# Editing a minibinder against a Trichostrongylus colubriformis C-type lectin domain protein

The target, a C-type lectin domain-containing protein from Trichostrongylus colubriformis: MLKTSLIFLAMVIISAPGSKGAGTYVAYRKRLTWDQARDFCMEHESHLPVIRSEEENNRVYEFAKKAFAHDNPHFFWIGLRRSGSSWKWVDDSVPTYTKWALNQPDNYRNNENCVHMFLKNADRHWNDHPCNFKSFFVCQNYA

The starting binder, 70 residues long: LGKVVLTLDLKTKKGEPVHVDVYPVEEIEPGVYSLIAKVIYKGEEIFILPVSEKKEKLMPKLLEAIAKIT

Predicted structure:
């Protein structure tokens, strides 16, 4: 039986008209490598976050900040990975919007091919990182 | 997270319990809030931010997301 308090149909952040196609975000409290996180999202009919605007970047950041508040991690995986000499989202599109942290990407020790977003210090900015690091992540449902 | 504004006690098709608490997160307009849902399923805590262009579609989007994870 559904238990409902006083129903206040409180409204979600409705993105500006340019947010057509944005999907619902889901956070699982698991730490996985980038490839494991990608596969996990795919198994749940979703994908790692694809970010096409400042609005979408802020949305996923604020969500992850709240969803992972108890764990308080420094960062989480997003769906961007190096492909040859360029970057590709998990849907194979090339990024047009970026939010790289200062001096990033730097491919430190030639071993940073996957991208995460900071939740501390360089908040909401991106960094390349070793793909085999186990980190929290967010899945994004298809629109 | 703020105070729970809605609690749902659902069951999967197999009868497994699914507990959902819905929280207001950010006031977008006076009296209108963005929402996050915390889902407890099989001892795991899962968070959902439903996203839609239309306010009336947010609850359907939340329920759709819950169905996909259960």
């Amino acid at each position: 039986m559904l238990k409902t308090s006083l129903i206040f149909l409180a409204m979600v952040i409705i993105s500006a008209p340019g947010s057509k196609g944005a999907g619902t975000y889901v956070a699982y409290r698991k730490r996985l490598t980038w490839d494991q996180a990608r596969d996990f999202c795919m198994e749940h009919e979703s994908h790692l976050p694809v970010i096409r605007s400042e609005e979408e970047n802020n949305r996923v950041y604020e969500f992850a900040k709240k969803a992972f508040a108890h764990d308080n991690p420094h960062f989480f995986w997003i769906g961007l990975r190096r492909s040859g000499s360029s970057w590709k989202w998990v849907d194979d599109s090339v990024p047009t919007y970026t939010k790289w942290a200062l001096n990033q990407p730097d491919n430190y020790r030639n071993n940073e091919n996957c991208v995460h977003m900071f939740l501390k210090n360089a908040d909401r900015h991106w960094n390349d990182h070793p793909c085999n690091f186990k980190s929290f992540f967010v899945c994004q449902n298809y629109a | 997270l703020g105070k729970v504004v809605l609690t749902l006690d659902l069951k999967t098709k197999k009868g497994e319990p699914v507990h959902v608490d819905v929280y207001p997160v950010e006031e977008i307009e006076p009296g209108v809030y963005s929402l996050i849902a915390k889902v407890i399923y099989k001892g795991e805590e899962i968070f959902i931010l439903p996203v839609s262009e239309k306010k009336e579609k947010l609850m359907p989007k939340l329920l759709e997301a819950i169905a996909k994870i259960t």

The binder lays its fifth strand alongside a target strand, with Phe47 and Leu49 making backbone hydrogen bonds to the target's Ala27 and Tyr25. The site also takes in a loop (Tyr28, Arg29, Lys30) and a helix face (Arg59, Phe63, Lys66, Ala67).

Every structure and outcome here is a computed prediction, with nothing measured at the bench. Each step changes the current lead, the best design so far.

## Step 1: I46Q

Problem: The binder's Ile46 rests against the target's Tyr28. How is I46Q expected to bind relative to the starting design?

Solution: Likely far worse. The model cannot place this variant reliably. Glutamine's polar amide is probably a poor substitute for hydrocarbon against an aromatic ring.

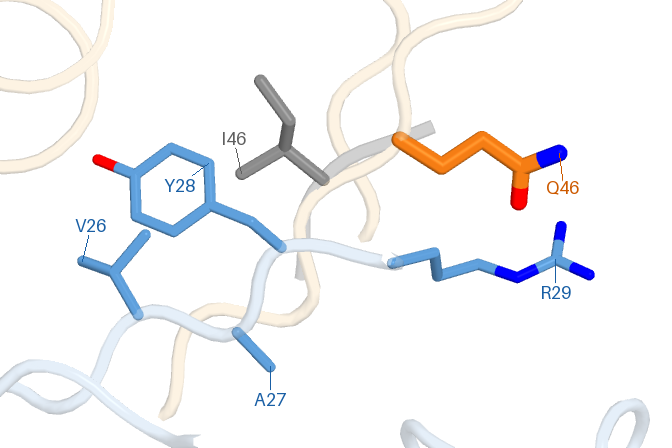
I46Q laid onto the earlier pose, with the old side chain gray, the new one orange and target residues Val26 to Arg29 blue. Dashes in these pictures mark polar contacts in a single prediction; the text follows the consensus of the predictions, so the two can differ.

## Step 2: I46E

Problem: What does I46E, an acid in place of that same Tyr28 contact, mean for binding?

Solution: Sharply reduced predicted binding, again without a dependable docking. Both results suggest that position 46 needs a nonpolar side chain.

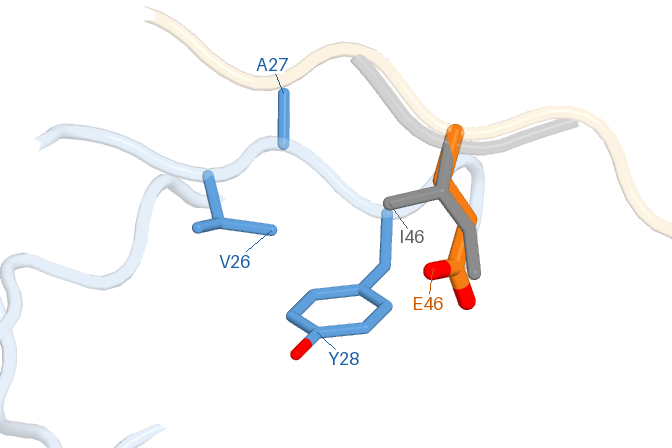
I46E laid onto the earlier pose, near the target's Val26, Ala27 and Tyr28.

## Step 3: L6S, L49I and S52W

Problem: The binder's Leu49 touches the target's Tyr25, Arg59 and Phe63, while Leu6 and Ser52 have no lasting contact. Do L6S, L49I and S52W tighten or loosen the modelled complex?

Solution: They loosen it. Ile49 keeps its backbone bond and Phe63 but stops packing against Tyr25 and Arg59. The binder moves, Trp52 meets the target's Ala22, and bonds to its Lys66 and Gly23 appear, while the binder's Ile69 leaves Tyr28. Isoleucine's branching may fit poorly, though the changes cannot be separated.

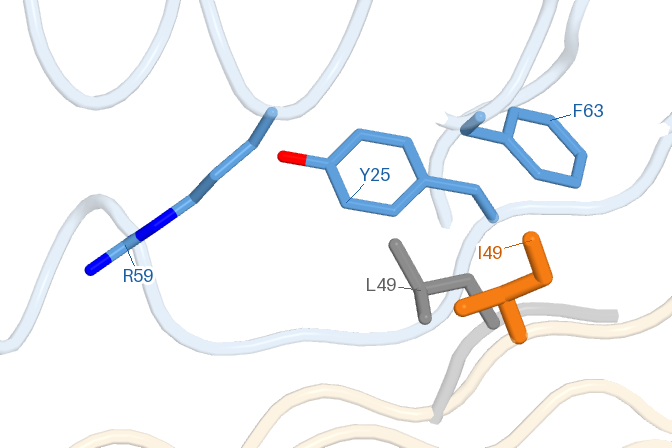
L49I with the target's Tyr25, Arg59 and Phe63.

## Step 4: V25I, L35Y and E53K

Problem: The binder's Val25 and Leu35 have no regular target partner, and Glu53 only grazes the target's Ser19. Would V25I, L35Y and E53K hurt its grip?

Solution: Yes, predicted binding weakens greatly, and no trustworthy arrangement emerges. The old contacts are too sparse to explain why.

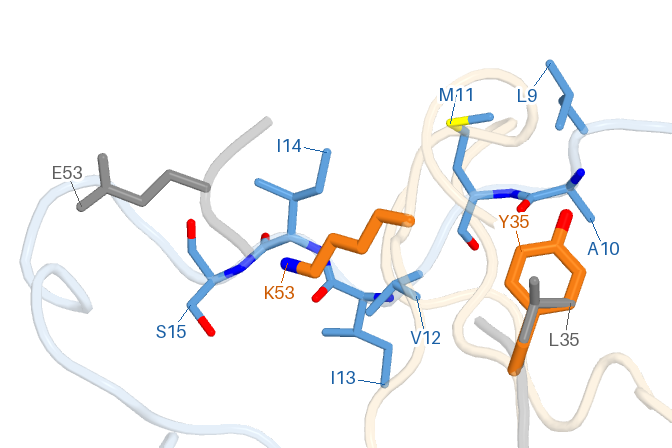
E53K and L35Y laid onto the earlier pose, near target residues Leu9 to Ser15.

## Step 5: I48L

Problem: The binder's Ile48 sits against the target's Val26. How should I48L compare with the current lead?

Solution: Binding is likely much impaired, and the model settles on no clear placement. Leucine is equally greasy, so shape is the probable issue: isoleucine branches next to the backbone, which suits a strand and may fit Val26 better.

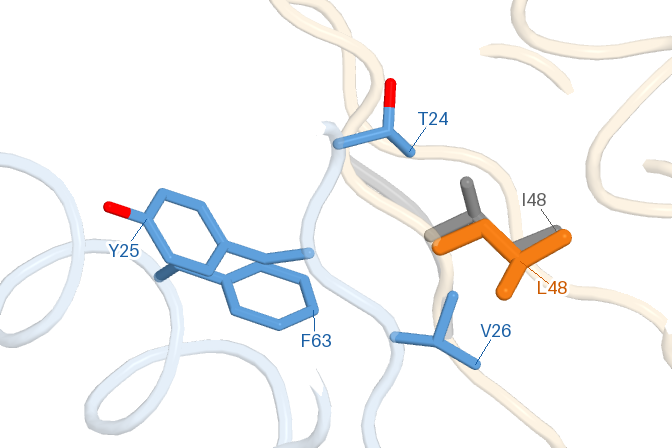
I48L laid onto the earlier pose, with the target's Thr24, Tyr25, Val26 and Phe63.

## Step 6: L6F, L10E and S34E

Problem: The binder's Leu6, Leu10 and Ser34 lie on strands, with no persistent target contact. What follows from L6F, L10E and S34E?

Solution: A large drop in predicted binding, with the docking left uncertain. Interface contacts offer no explanation, though added bulk or charge could disturb the binder's own fold.

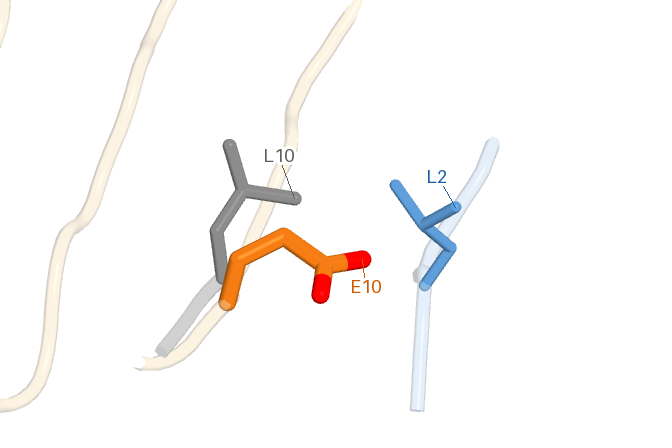
L10E laid onto the earlier pose, near the target's Leu2.

## Step 7: E44R and K55L

Problem: The binder's Glu44 forms a salt bridge with the target's Lys30, while Lys55 has no fixed partner. Do E44R and K55L tighten or loosen the modelled complex?

Solution: They loosen it severely, leaving no credible placement. Arginine would put a positive charge beside Lys30, a plausible cause, but K55L may contribute too.

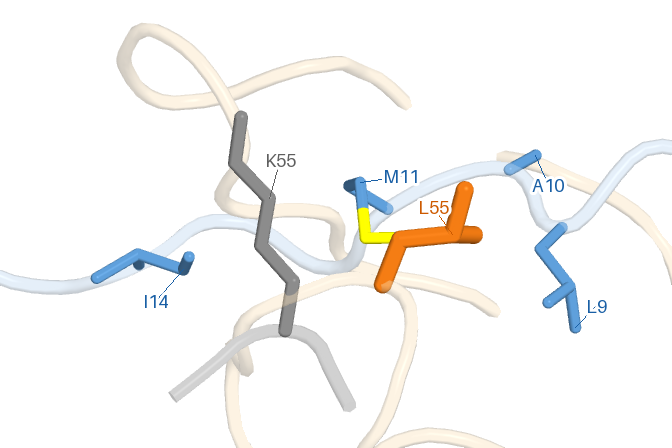
K55L laid onto the earlier pose, near the target's Leu9, Ala10, Met11 and Ile14.

## Step 8: K14D, K57D and P60E

Problem: The binder's Lys14, in a loop, and Lys57 and Pro60, in its helix, make no sustained target contact. Would K14D, K57D and P60E hurt its grip?

Solution: No, they improve predicted binding, and this variant becomes the current lead. None of the new acids holds the target, but the binder repositions. Its Tyr33 and Leu58 reach the target's Ser15, its Lys68 meets the target's Glu45, and its Val51 leaves Arg59. Extra negative charge may suit this lysine- and arginine-rich site, or replacing proline may steady the helix.

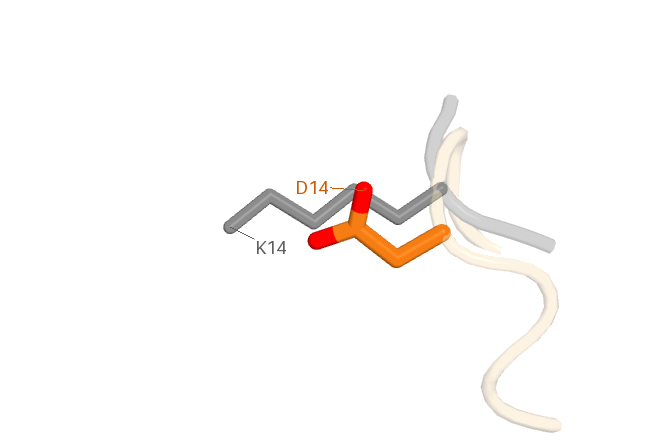
K14D, with no target residue close enough to draw.

## Step 9: K13E

Problem: The binder's Lys13 sits in a loop and does not engage the target. How is K13E expected to compare?

Solution: Likely comparable, so the current lead stays. Glu13 finds no partner either, which may explain why reversing the charge matters little.

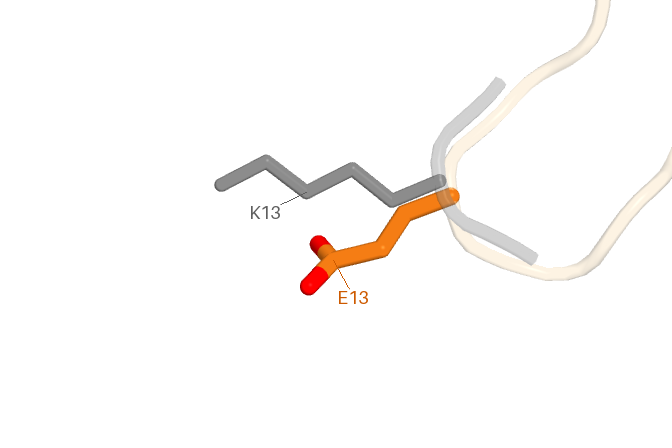
K13E, with no target residue within drawing range.

## Step 10: L35N

Problem: In the current lead, Leu35 brushes the target's Ile14 and Ser15. What does L35N do to binding?

Solution: It enhances predicted binding and is carried forward. Asn35 has no lasting contact, but the binder resettles. Its Ile28 meets the target's Arg59, and its Glu29 lies against Glu55 and forms a salt bridge with Arg59. The binder's Val25 gives up Lys66, Tyr33 its bond to Ser15, and Leu49 its contact with Arg59. The benefit seems indirect, perhaps coming from this new seating on the target helix.

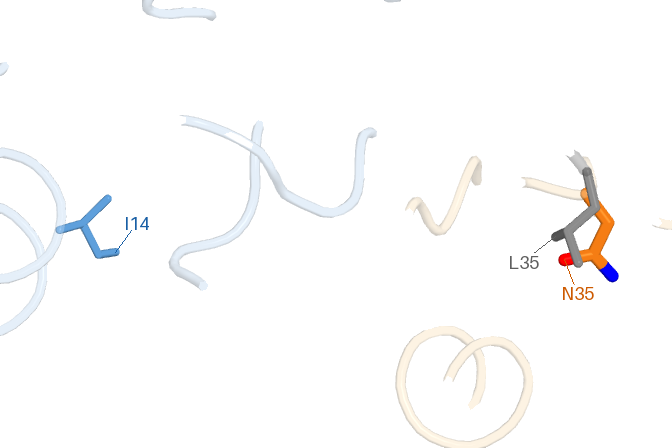
L35N beside the target's Ile14.

## Step 11: L1V, E29F and I48F

Problem: The binder's Leu1 touches the target's Lys66, Glu29 touches Glu55 and Arg59, and Ile48 touches Val26. Do L1V, E29F and I48F tighten or loosen the modelled complex?

Solution: They loosen it drastically, and the binder's position becomes unreliable. Phe29 cannot form a salt bridge, and position 48 has already proved sensitive to shape, but no single change can be blamed.

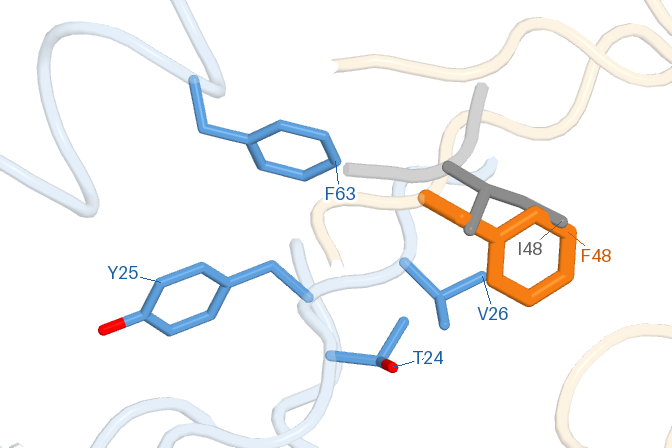
I48F laid onto the earlier pose, with the target's Thr24, Tyr25, Val26 and Phe63.

## Step 12: V5H, P24F and V51T

Problem: The binder's Val51 leans on the target's Tyr25, while Val5 and Pro24 have no consistent contact. Would V5H, P24F and V51T hurt its grip?

Solution: Yes, predicted binding is much weaker. The binder moves, and Thr51 trades Tyr25 for a hydrogen bond to the target's Gly23 backbone. His5 and Phe24 gain no partners. Polarity at 51 or strain within the binder could be responsible.

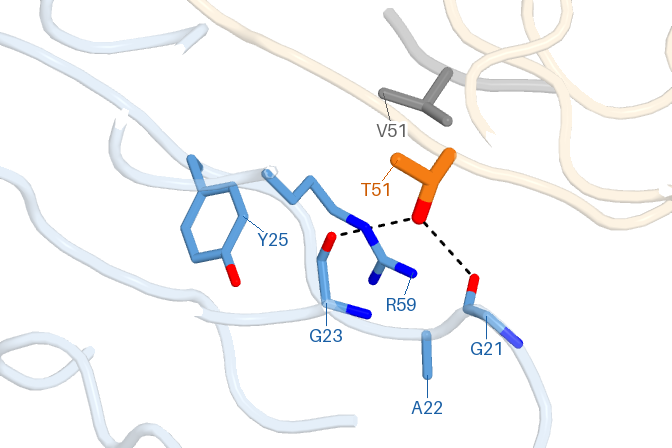
V51T with the target's Gly21, Ala22, Gly23, Tyr25 and Arg59.

## Step 13: A65K and K68R

Problem: On the binder's helix, Ala65 skims the target's Thr24 and Asn141, and Lys68 rests on the target's Glu45. How should A65K with K68R compare?

Solution: Binding is likely impaired. Yet Lys65 touches Thr24 and Val26 and hydrogen-bonds to Asn141 and the His44 backbone, while Arg68 forms a salt bridge with Glu45. The binder's Val51 gains Gly23, and its Ile69 swaps Tyr28 for His44. These contacts do not explain the decline, though confining a long, charged side chain may cost more than it returns.

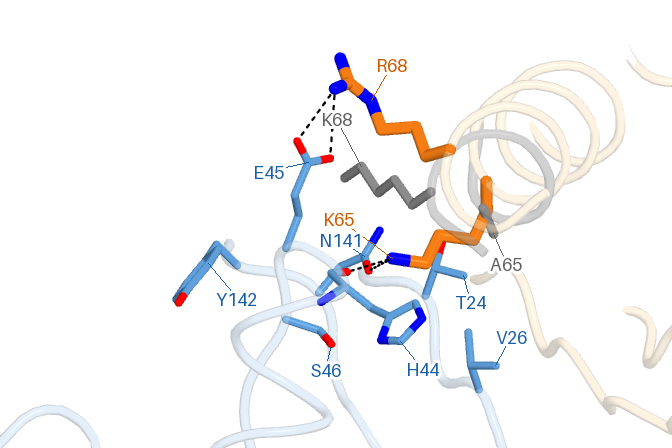
A65K and K68R among target residues including Thr24, Val26, His44, Glu45 and Asn141.

## Step 14: E29D, E45K and I46L

Problem: The binder's Glu29 touches the target's Glu55 and pairs with Arg59, its own Glu45 pairs with Arg29, and its Ile46 meets Tyr28. What follows from E29D, E45K and I46L?

Solution: Greatly reduced predicted binding. Asp29 keeps the salt bridge but loses Glu55, Leu46 still meets Tyr28, and Lys45 now sits close to the positive Arg29. The binder also moves, taking Ile69 off Tyr28. Repulsion is the leading suspect, although E45K is not tested alone.

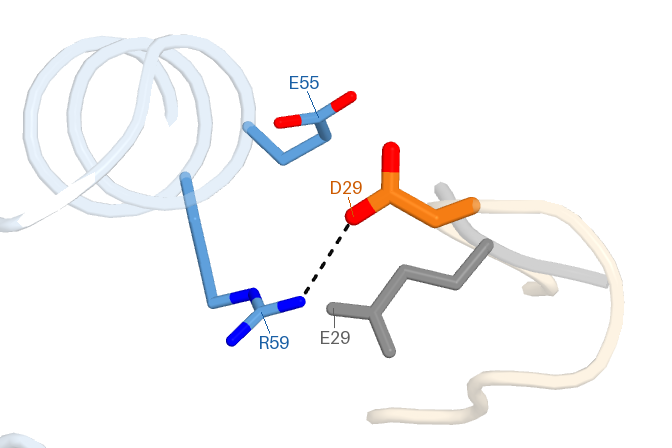
E29D with the target's Glu55 and Arg59.

## Step 15: K61Q

Problem: The binder's Lys61 lightly contacts the target's Thr24. Does K61Q tighten or loosen the modelled complex?

Solution: Neither, so the current lead stays. Gln61 hydrogen-bonds to Thr24, while the binder adjusts and its Ile69 leaves Tyr28. The new bond may merely replace one to water.

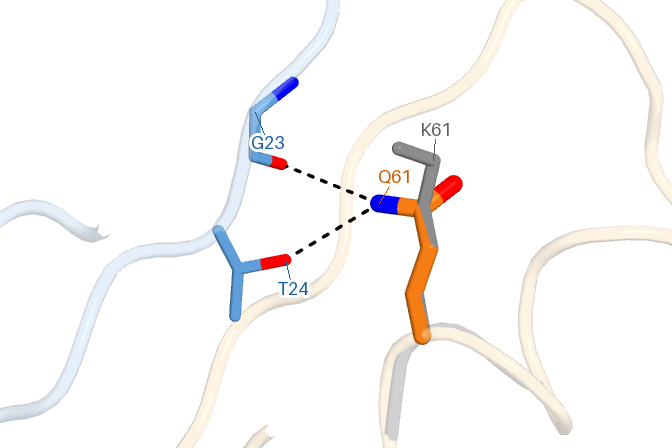
K61Q near the target's Gly23 and Thr24, with the old binder laid onto the new pose.

## Step 16: K13E and P50T

Problem: The binder's Lys13 has no target partner, and Pro50 grazes the target's Thr24. Would K13E and P50T hurt its grip?

Solution: No, predicted binding improves, and both changes are kept. Glu13 stays unpartnered and Thr50 only brushes Gly23 and Thr24, while the binder's Val51 and Ile69 release Tyr25 and Tyr28. The contacts do not explain the gain. Threonine suits strands better than proline, and K13E alone made little difference on an earlier lead, so P50T is the likelier but unproven cause.

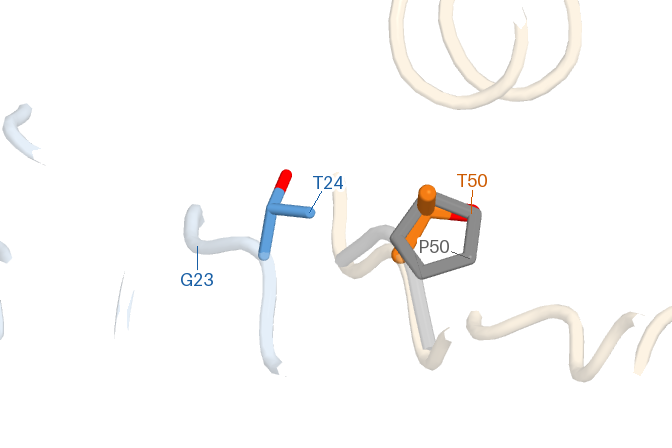
P50T with the target's Gly23 and Thr24.

## The final design

The best design carries K13E, K14D, L35N, P50T, K57D and P60E. Its predicted binding is far better than at the start, and its interface is confidently modelled.

Final sequence: LGKVVLTLDLKTEDGEPVHVDVYPVEEIEPGVYSNIAKVIYKGEEIFILTVSEKKEDLMEKLLEAIAKIT

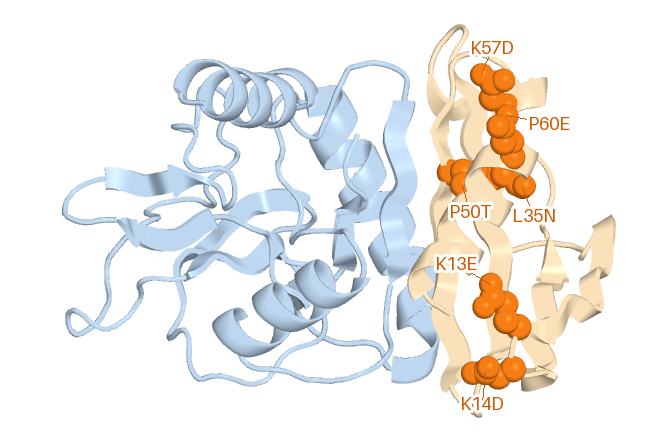
The final complex, with the target pale blue, the binder pale orange and the changed side chains as orange spheres.

## What this target wants

The predictions favor a paired strand, with the binder's Phe47, Leu49, Val51 and Glu53 making backbone bonds to the target's Ala27, Tyr25, Gly23 and Gly21. Its packing side chains should be nonpolar: Ile46 against Tyr28, isoleucine in particular at 48 against Val26, and Phe47 and Leu49, joined by Ile36, against Phe63.

Around that core, the model favors binder acids facing target bases: Glu44 with Lys30, Glu45 with Arg29, Glu29 with Arg59 and Glu26 with Lys66. Away from the main contacts, it prefers asparagine to leucine at 35, and the retained combinations add negative charge and remove prolines.

The predictions argue against polar residues at 46, reshaping 48 and, less certainly, positive charges at 44 or 45. Added contacts alone do not guarantee better predicted binding.